Designing a nanobody against a ferredoxin-type domain

The target is a 2Fe-2S ferredoxin-type domain-containing protein from Bdellovibrionales. The site spans strand, loop and helix, mixing oily side chains with polar and charged ones. A binder must repay the cost of displacing water from this varied surface.

Target: MPKVIIPQKNMTLDVEVGSNLMQVLLQAGLPVASSCDGDGICSMCRMKISGDVNPPELYEMDSLKRNKCEEGDRLSCQISITQDITVHTKYW

Starting nanobody: DVQLQASGGGSVQAGGSLRLSCVASQNIFSTARAGWYRQVPGSQRERVALIVGNVKVYAGSVEGRFTISRDNAKNSIYLQMNNLKPEDSAVYYCRAESDREYWGQGTQVTVSS

Computed backbone of the complex, before any changes:
């Protein structure tokens, strides 16, 4: 099972392949904000991700630019987990 | 009312293994946020492992050494603890949260060096 490593919380999650990153973080009890309910329109679920993940679609890139997110930010609601990843946020 | 009964604690040398069990009086683990916590006297209770649906959550200090599991047919959750270290010594509590919070009575784990 892929792992989500969260150094800021000293936590590791074992998840099913294809799991949505925002959803598994919420299930683990971590605060991940969203005003768009995971539709990729807002940028409140933004975070840094290390590891191989699905590439961002154009609409995610537009949302990141529109919300002035940092280079390298991804929207966790748009991430499908297939391999081990490490995540980091400024809001934990 | 739901009762949780923890068992399987004991004394073991460092590097050893123990398996903790938590049995519920009713079928609660199929839908609850369930897990194991531990407490050393004088400290706050800390989260060790959770199981929520198909997601398993581990504290970094136990990752790779401990495995949480659930058996809904037996109304039970388990914590397999391998490669135990003296710092793992604590009272271990199981917890289930659904419409309210339930705690087991705790089971002592003592790891000697």
């Amino acid at each position: 099972m892929p792992k989500v490593i969260i150094p800021q919380k000293n936590m590791t999650l074992d998840v099913e392949v294809g799991s949505n990153l925002m959803q598994v973080l919420l299930q683990a009890g971590l605060p991940v904000a969203s005003s768009c309910d995971g539709d990729g329109i807002c940028s409140m679920c933004r975070m840094k991700i290390s590891g191989d993940v699905n590439p961002p679609e154009l609409y995610e890139m537009d949302s990141l630019k529109r919300n002035k997110c940092e280079e390298g930010d991804r929207l966790s609601c748009q991430i499908s987990i297939t391999q081990d990843i490490t995540v980091h946020t400024k809001y934990w | 009312d739901v009762q949780l009964q923890a068992s399987g604690g004991g004394s073991v040398q460092a590097g050893g293994s123990l398996r903790l069990s938590c049995v519920a009086s009713q079928n609660i683990f199929s839908t609850a946020r369930a897990g194991w916590y531990r407490q050393v006297p004088g400290s706050q209770r800390e989260r060790v492992a959770l199981i929520v649906g198909n997601v398993k959550v581990y504290a970094g200090s136990v990752e790779g050494r401990f495995t949480i599991s659930r058996d809904n047919a037996k109304n039970s959750i388990y914590l397999q603890m391998n490669n135990l270290k003296p710092e793992d010594s604590a009272v271990y509590y199981c917890r289930a949260e659904s419409d309210r919070e339930y705690w087991g009575q705790g089971t002592q784990v003592t790891v000697s060096s």

All structures and outcomes here come from computational modelling, without experimental confirmation. Numbering is sequential along each chain. Every mutation is made in the parent, the best design so far.

Trial 1. What does R100N do in CDR3, given that the starting nanobody has no reliable placement on the target?

Prediction: Computed binding is essentially unchanged, and the parent stays. Removing this positive charge leaves the placement just as uncertain.

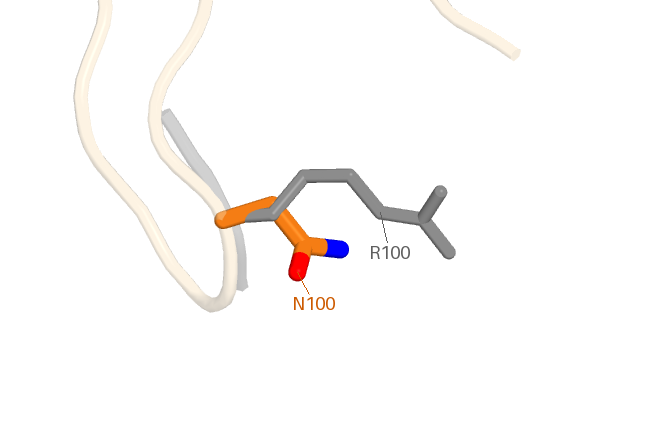
R100N has no target residue close enough to draw; close-ups show old side chains gray, new ones orange and target residues blue. Here and below, any dashes link polar atoms that lie close in one sampled model; the text counts only contacts that most of the models share.

Trial 2. What about K56R in CDR2, where the lysine has no dependable contacts to assess?

Prediction: Affinity is expected to rise, and K56R is carried forward. The nanobody now has a defined pose, with R56 forming a backbone-to-backbone hydrogen bond to target D14. Lysine has the same backbone, so this bond alone does not explain the gain.

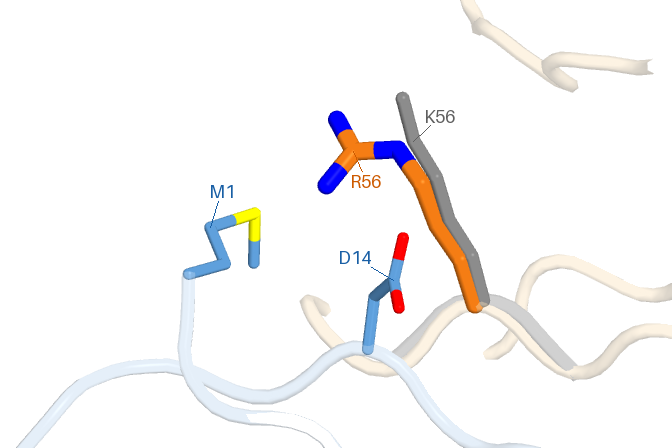
K56R with target M1 and D14.

Trial 3. Binder V55 in CDR2 rests against target L13, V15 and V24. How does V55F fare?

Prediction: It is a much poorer predicted binder, with no trustworthy pose. The ring is hydrophobic but probably too large for the space between target strand and helix.

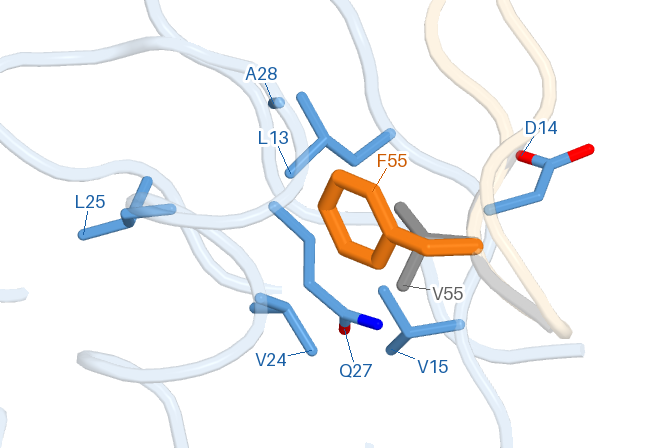
V55F overlaid on the parent's pose, with target L13, V15 and V24.

Trial 4. Binder G53 in CDR2 makes no consistent target contact. What follows from G53L?

Prediction: Computed binding goes down sharply, and the pose becomes uncertain. Lost contacts cannot explain this. The loop may need glycine's small size or its access to unusual backbone angles.

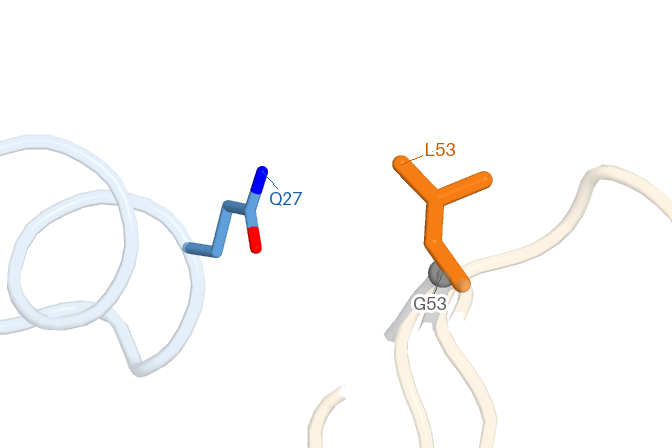
G53L with target Q27.

Trial 5. How does V55I, which adds a single carbon, compare with valine against target L13, V15 and V24?

Prediction: Predicted affinity falls, though less than with phenylalanine, and the placement is again unreliable. Valine seems to fill the available room already.

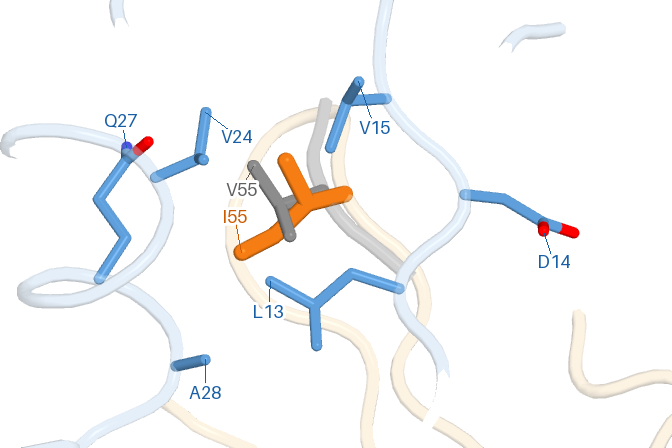
V55I with target L13, V15 and V24.

Trial 6. Binder R33 in CDR1 hydrogen-bonds to the backbone of target Q27, in the helix. What does R33F do?

Prediction: It is expected to reduce affinity greatly, and no firm pose remains. Phenylalanine's side chain cannot donate a hydrogen bond, so a likely anchor to the helix is gone.

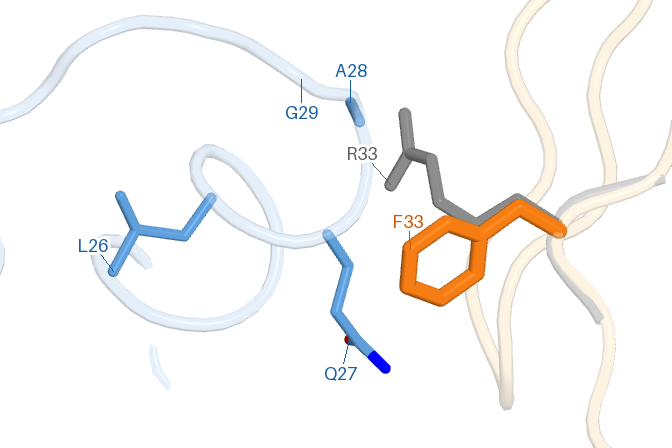
R33F overlaid on the parent's pose, with target Q27, A28 and G29.

Trial 7. Binder Y58 in CDR2 shares a backbone hydrogen bond with target T12. What is the effect of Y58H?

Prediction: The variant is far inferior by the score and cannot be placed reliably. Histidine could make the same backbone bond, so the contacts leave this unexplained. Perhaps tyrosine's larger ring supports the nanobody's own strand.

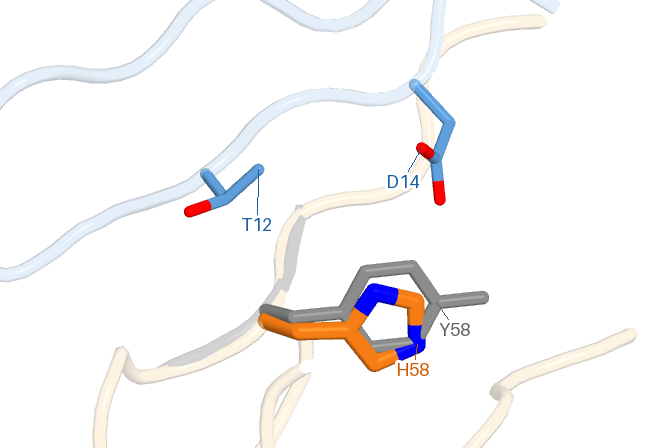
Y58H with target T12 and D14.

Trial 8. Binder V57 in CDR2 lies against target L13 and A28. How does V57M perform?

Prediction: Computed binding drops steeply, and the pose is in doubt. Methionine is long and flexible, and it lacks the branch next to the backbone (beta branching) that may help valine keep this segment extended.

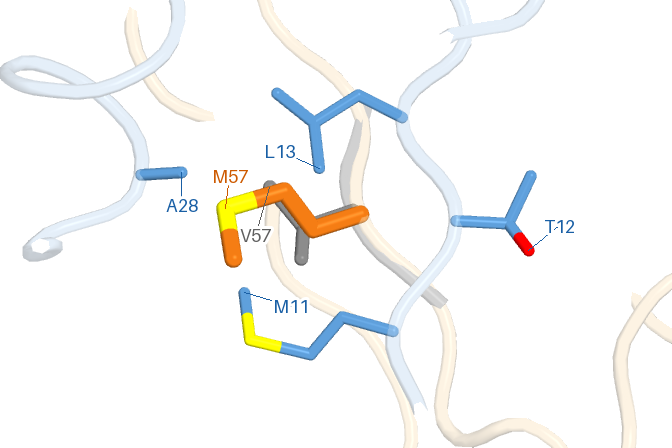
V57M overlaid on the parent's pose, with target L13 and A28.

Trial 9. Binder R56 pairs through its backbone with target D14. What happens with R56T?

Prediction: Predicted affinity falls a long way, with no settled pose. Threonine suits strands, but neither it nor lysine matches arginine here. Arginine's long side chain and broad charged tip may suit the surroundings of acidic D14, although no salt bridge is established.

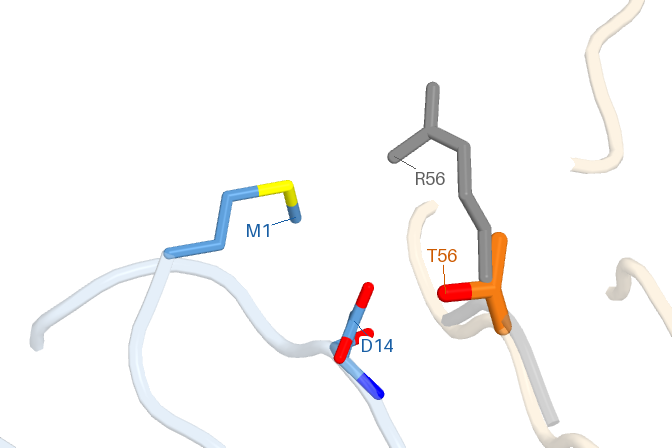
R56T overlaid on the parent's pose, with target M1 and D14.

Trial 10. What does V55R do where valine touches target L13, V15 and V24?

Prediction: It is a far poorer predicted binder, lacking a credible pose. Arginine brings bulk and charge to an oily patch. All three larger replacements do worse than valine, suggesting a size limit.

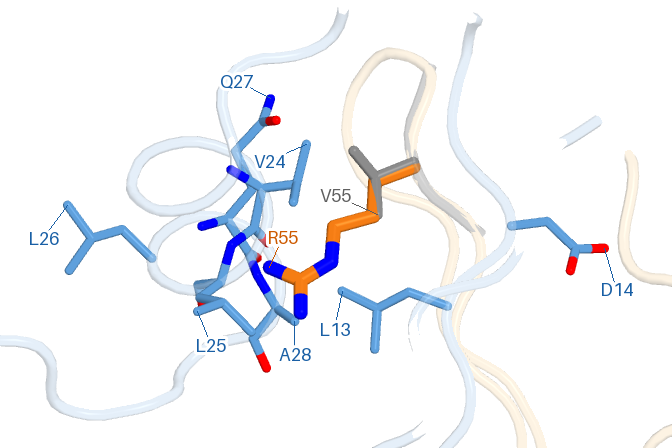
V55R overlaid on the parent's pose, with target L13 and V24.

Trial 11. How does V57Y change matters at valine's contact with target L13 and A28?

Prediction: It is expected to reduce affinity substantially, and the placement becomes unclear. The ring may crowd the helix, or its hydroxyl may be buried without a partner.

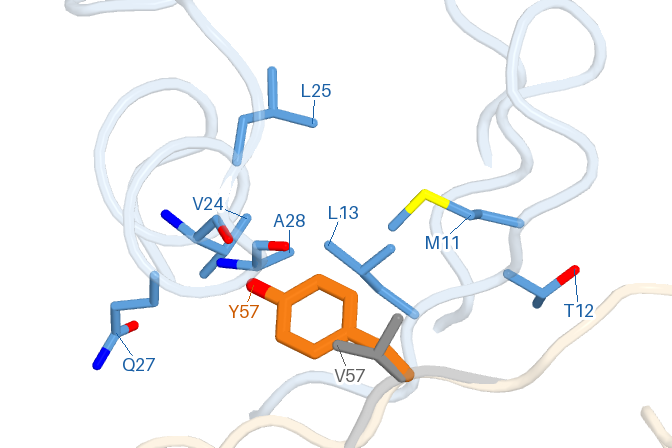
V57Y overlaid on the parent's pose, with target L13, V24 and A28.

Trial 12. And V57F, a ring without the hydroxyl, in place of the valine touching target L13 and A28?

Prediction: Computed binding again goes down heavily, without a dependable pose. Ring size or shape is therefore a likelier problem than the hydroxyl.

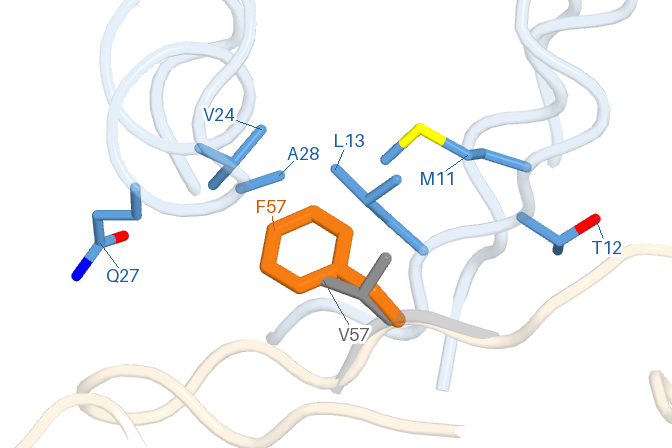
V57F overlaid on the parent's pose, with target L13, V24 and A28.

Trial 13. What does Y58L do where the tyrosine's backbone bonds to target T12?

Prediction: It is markedly inferior by the score, and its position on the target is unresolved. Neither a small polar ring nor an aliphatic group replaces tyrosine, which suggests a side-chain role that the contacts do not reveal.

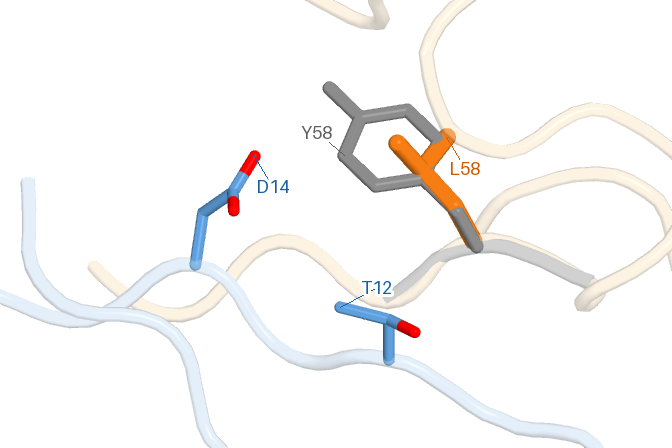
Y58L with target T12 and D14.

Trial 14. How does V57I compare with the valine resting on target L13 and A28?

Prediction: Predicted affinity rises, and V57I joins K56R in the parent. I57 touches the same two residues, while binder V55 loses its contact with L13. Unlike methionine and the rings, isoleucine keeps valine's beta branching, and its extra carbon probably fills the space more snugly.

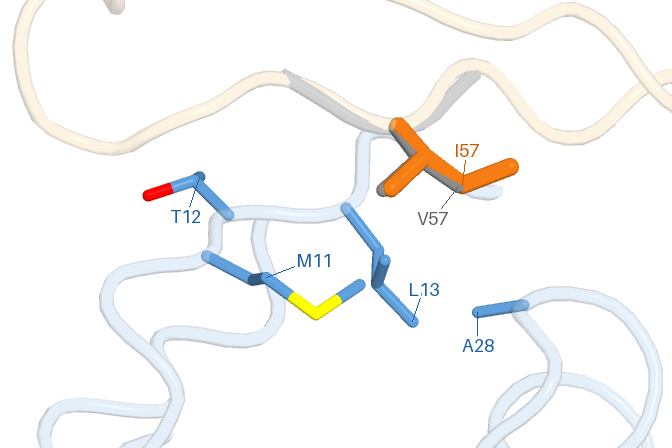
V57I with target L13 and A28.

Trial 15. With I57 now next door, what does Y58L do at the backbone pairing with target T12?

Prediction: It is once more a much poorer predicted binder with no reliable pose. The preference for tyrosine appears to hold with either neighbour.

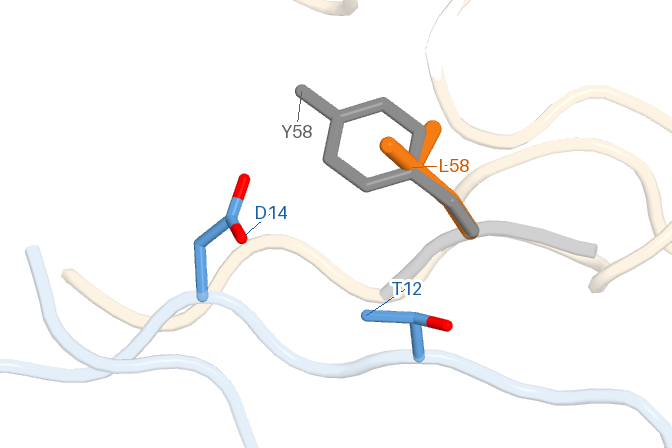
Y58L in the I57 parent, with target T12 and D14.

Trial 16. Binder A59 in CDR2 only grazes target N10. What comes of A59W?

Prediction: It is expected to enhance affinity, and it is kept. W59 lies against target M11. A broad aromatic face suits methionine's pliable, sulfur-containing side chain and probably covers surface beyond alanine's reach.

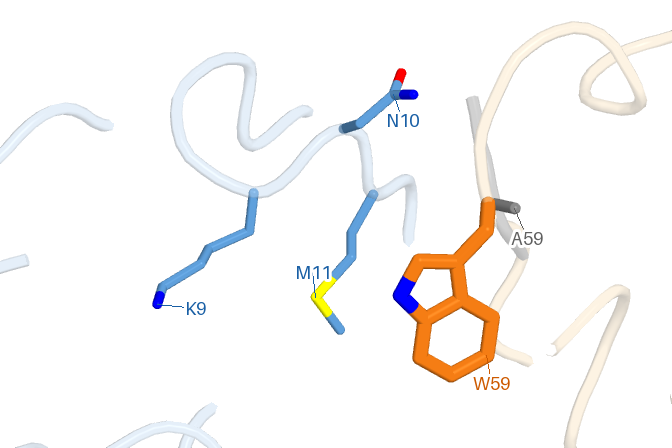
A59W with target K9, N10 and M11.

The best design carries K56R, V57I and A59W. It is a far better predicted binder than the start, though its modelled interface earns only moderate confidence.

Final nanobody: DVQLQASGGGSVQAGGSLRLSCVASQNIFSTARAGWYRQVPGSQRERVALIVGNVRIYWGSVEGRFTISRDNAKNSIYLQMNNLKPEDSAVYYCRAESDREYWGQGTQVTVSS

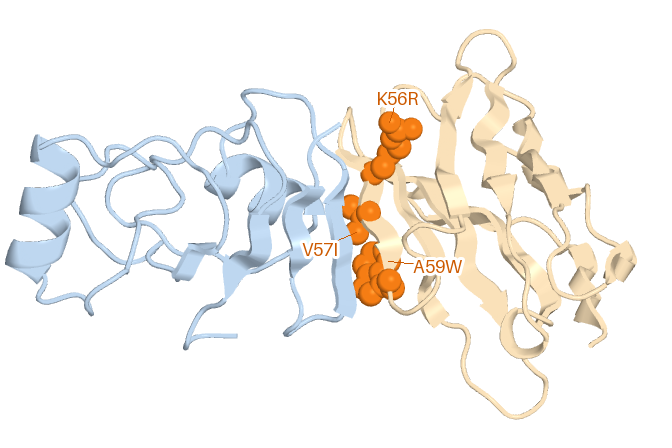
The final complex, with the target pale blue, the binder pale orange and the mutated side chains as orange spheres.

The predictions favor a binder that lays CDR2 and the adjoining framework along the target's strand, with backbone hydrogen bonds from binder R56, Y58 and G60 to target D14, T12 and N10. Side chains matter even at these backbone contacts: arginine is preferred at 56 and tyrosine at 58.

The intervening binder positions favor hydrophobic groups of the proper size: valine at 55 against target V15 and V24, isoleucine at 57 against L13 and A28, and tryptophan at 59 against M11. Polar contacts surround them. Binder R33 hydrogen-bonds to the backbone of target Q27, binder N54 hydrogen-bonds to and rests on target E16, and binder E63 forms a salt bridge with target K3 while touching T12. Positions 54, 60 and 63 remain unvaried, so their preferences are unknown.

The predictions argue against enlarging V55, putting methionine or aromatic rings at 57, replacing G53 with leucine, and giving up R33, R56 or Y58.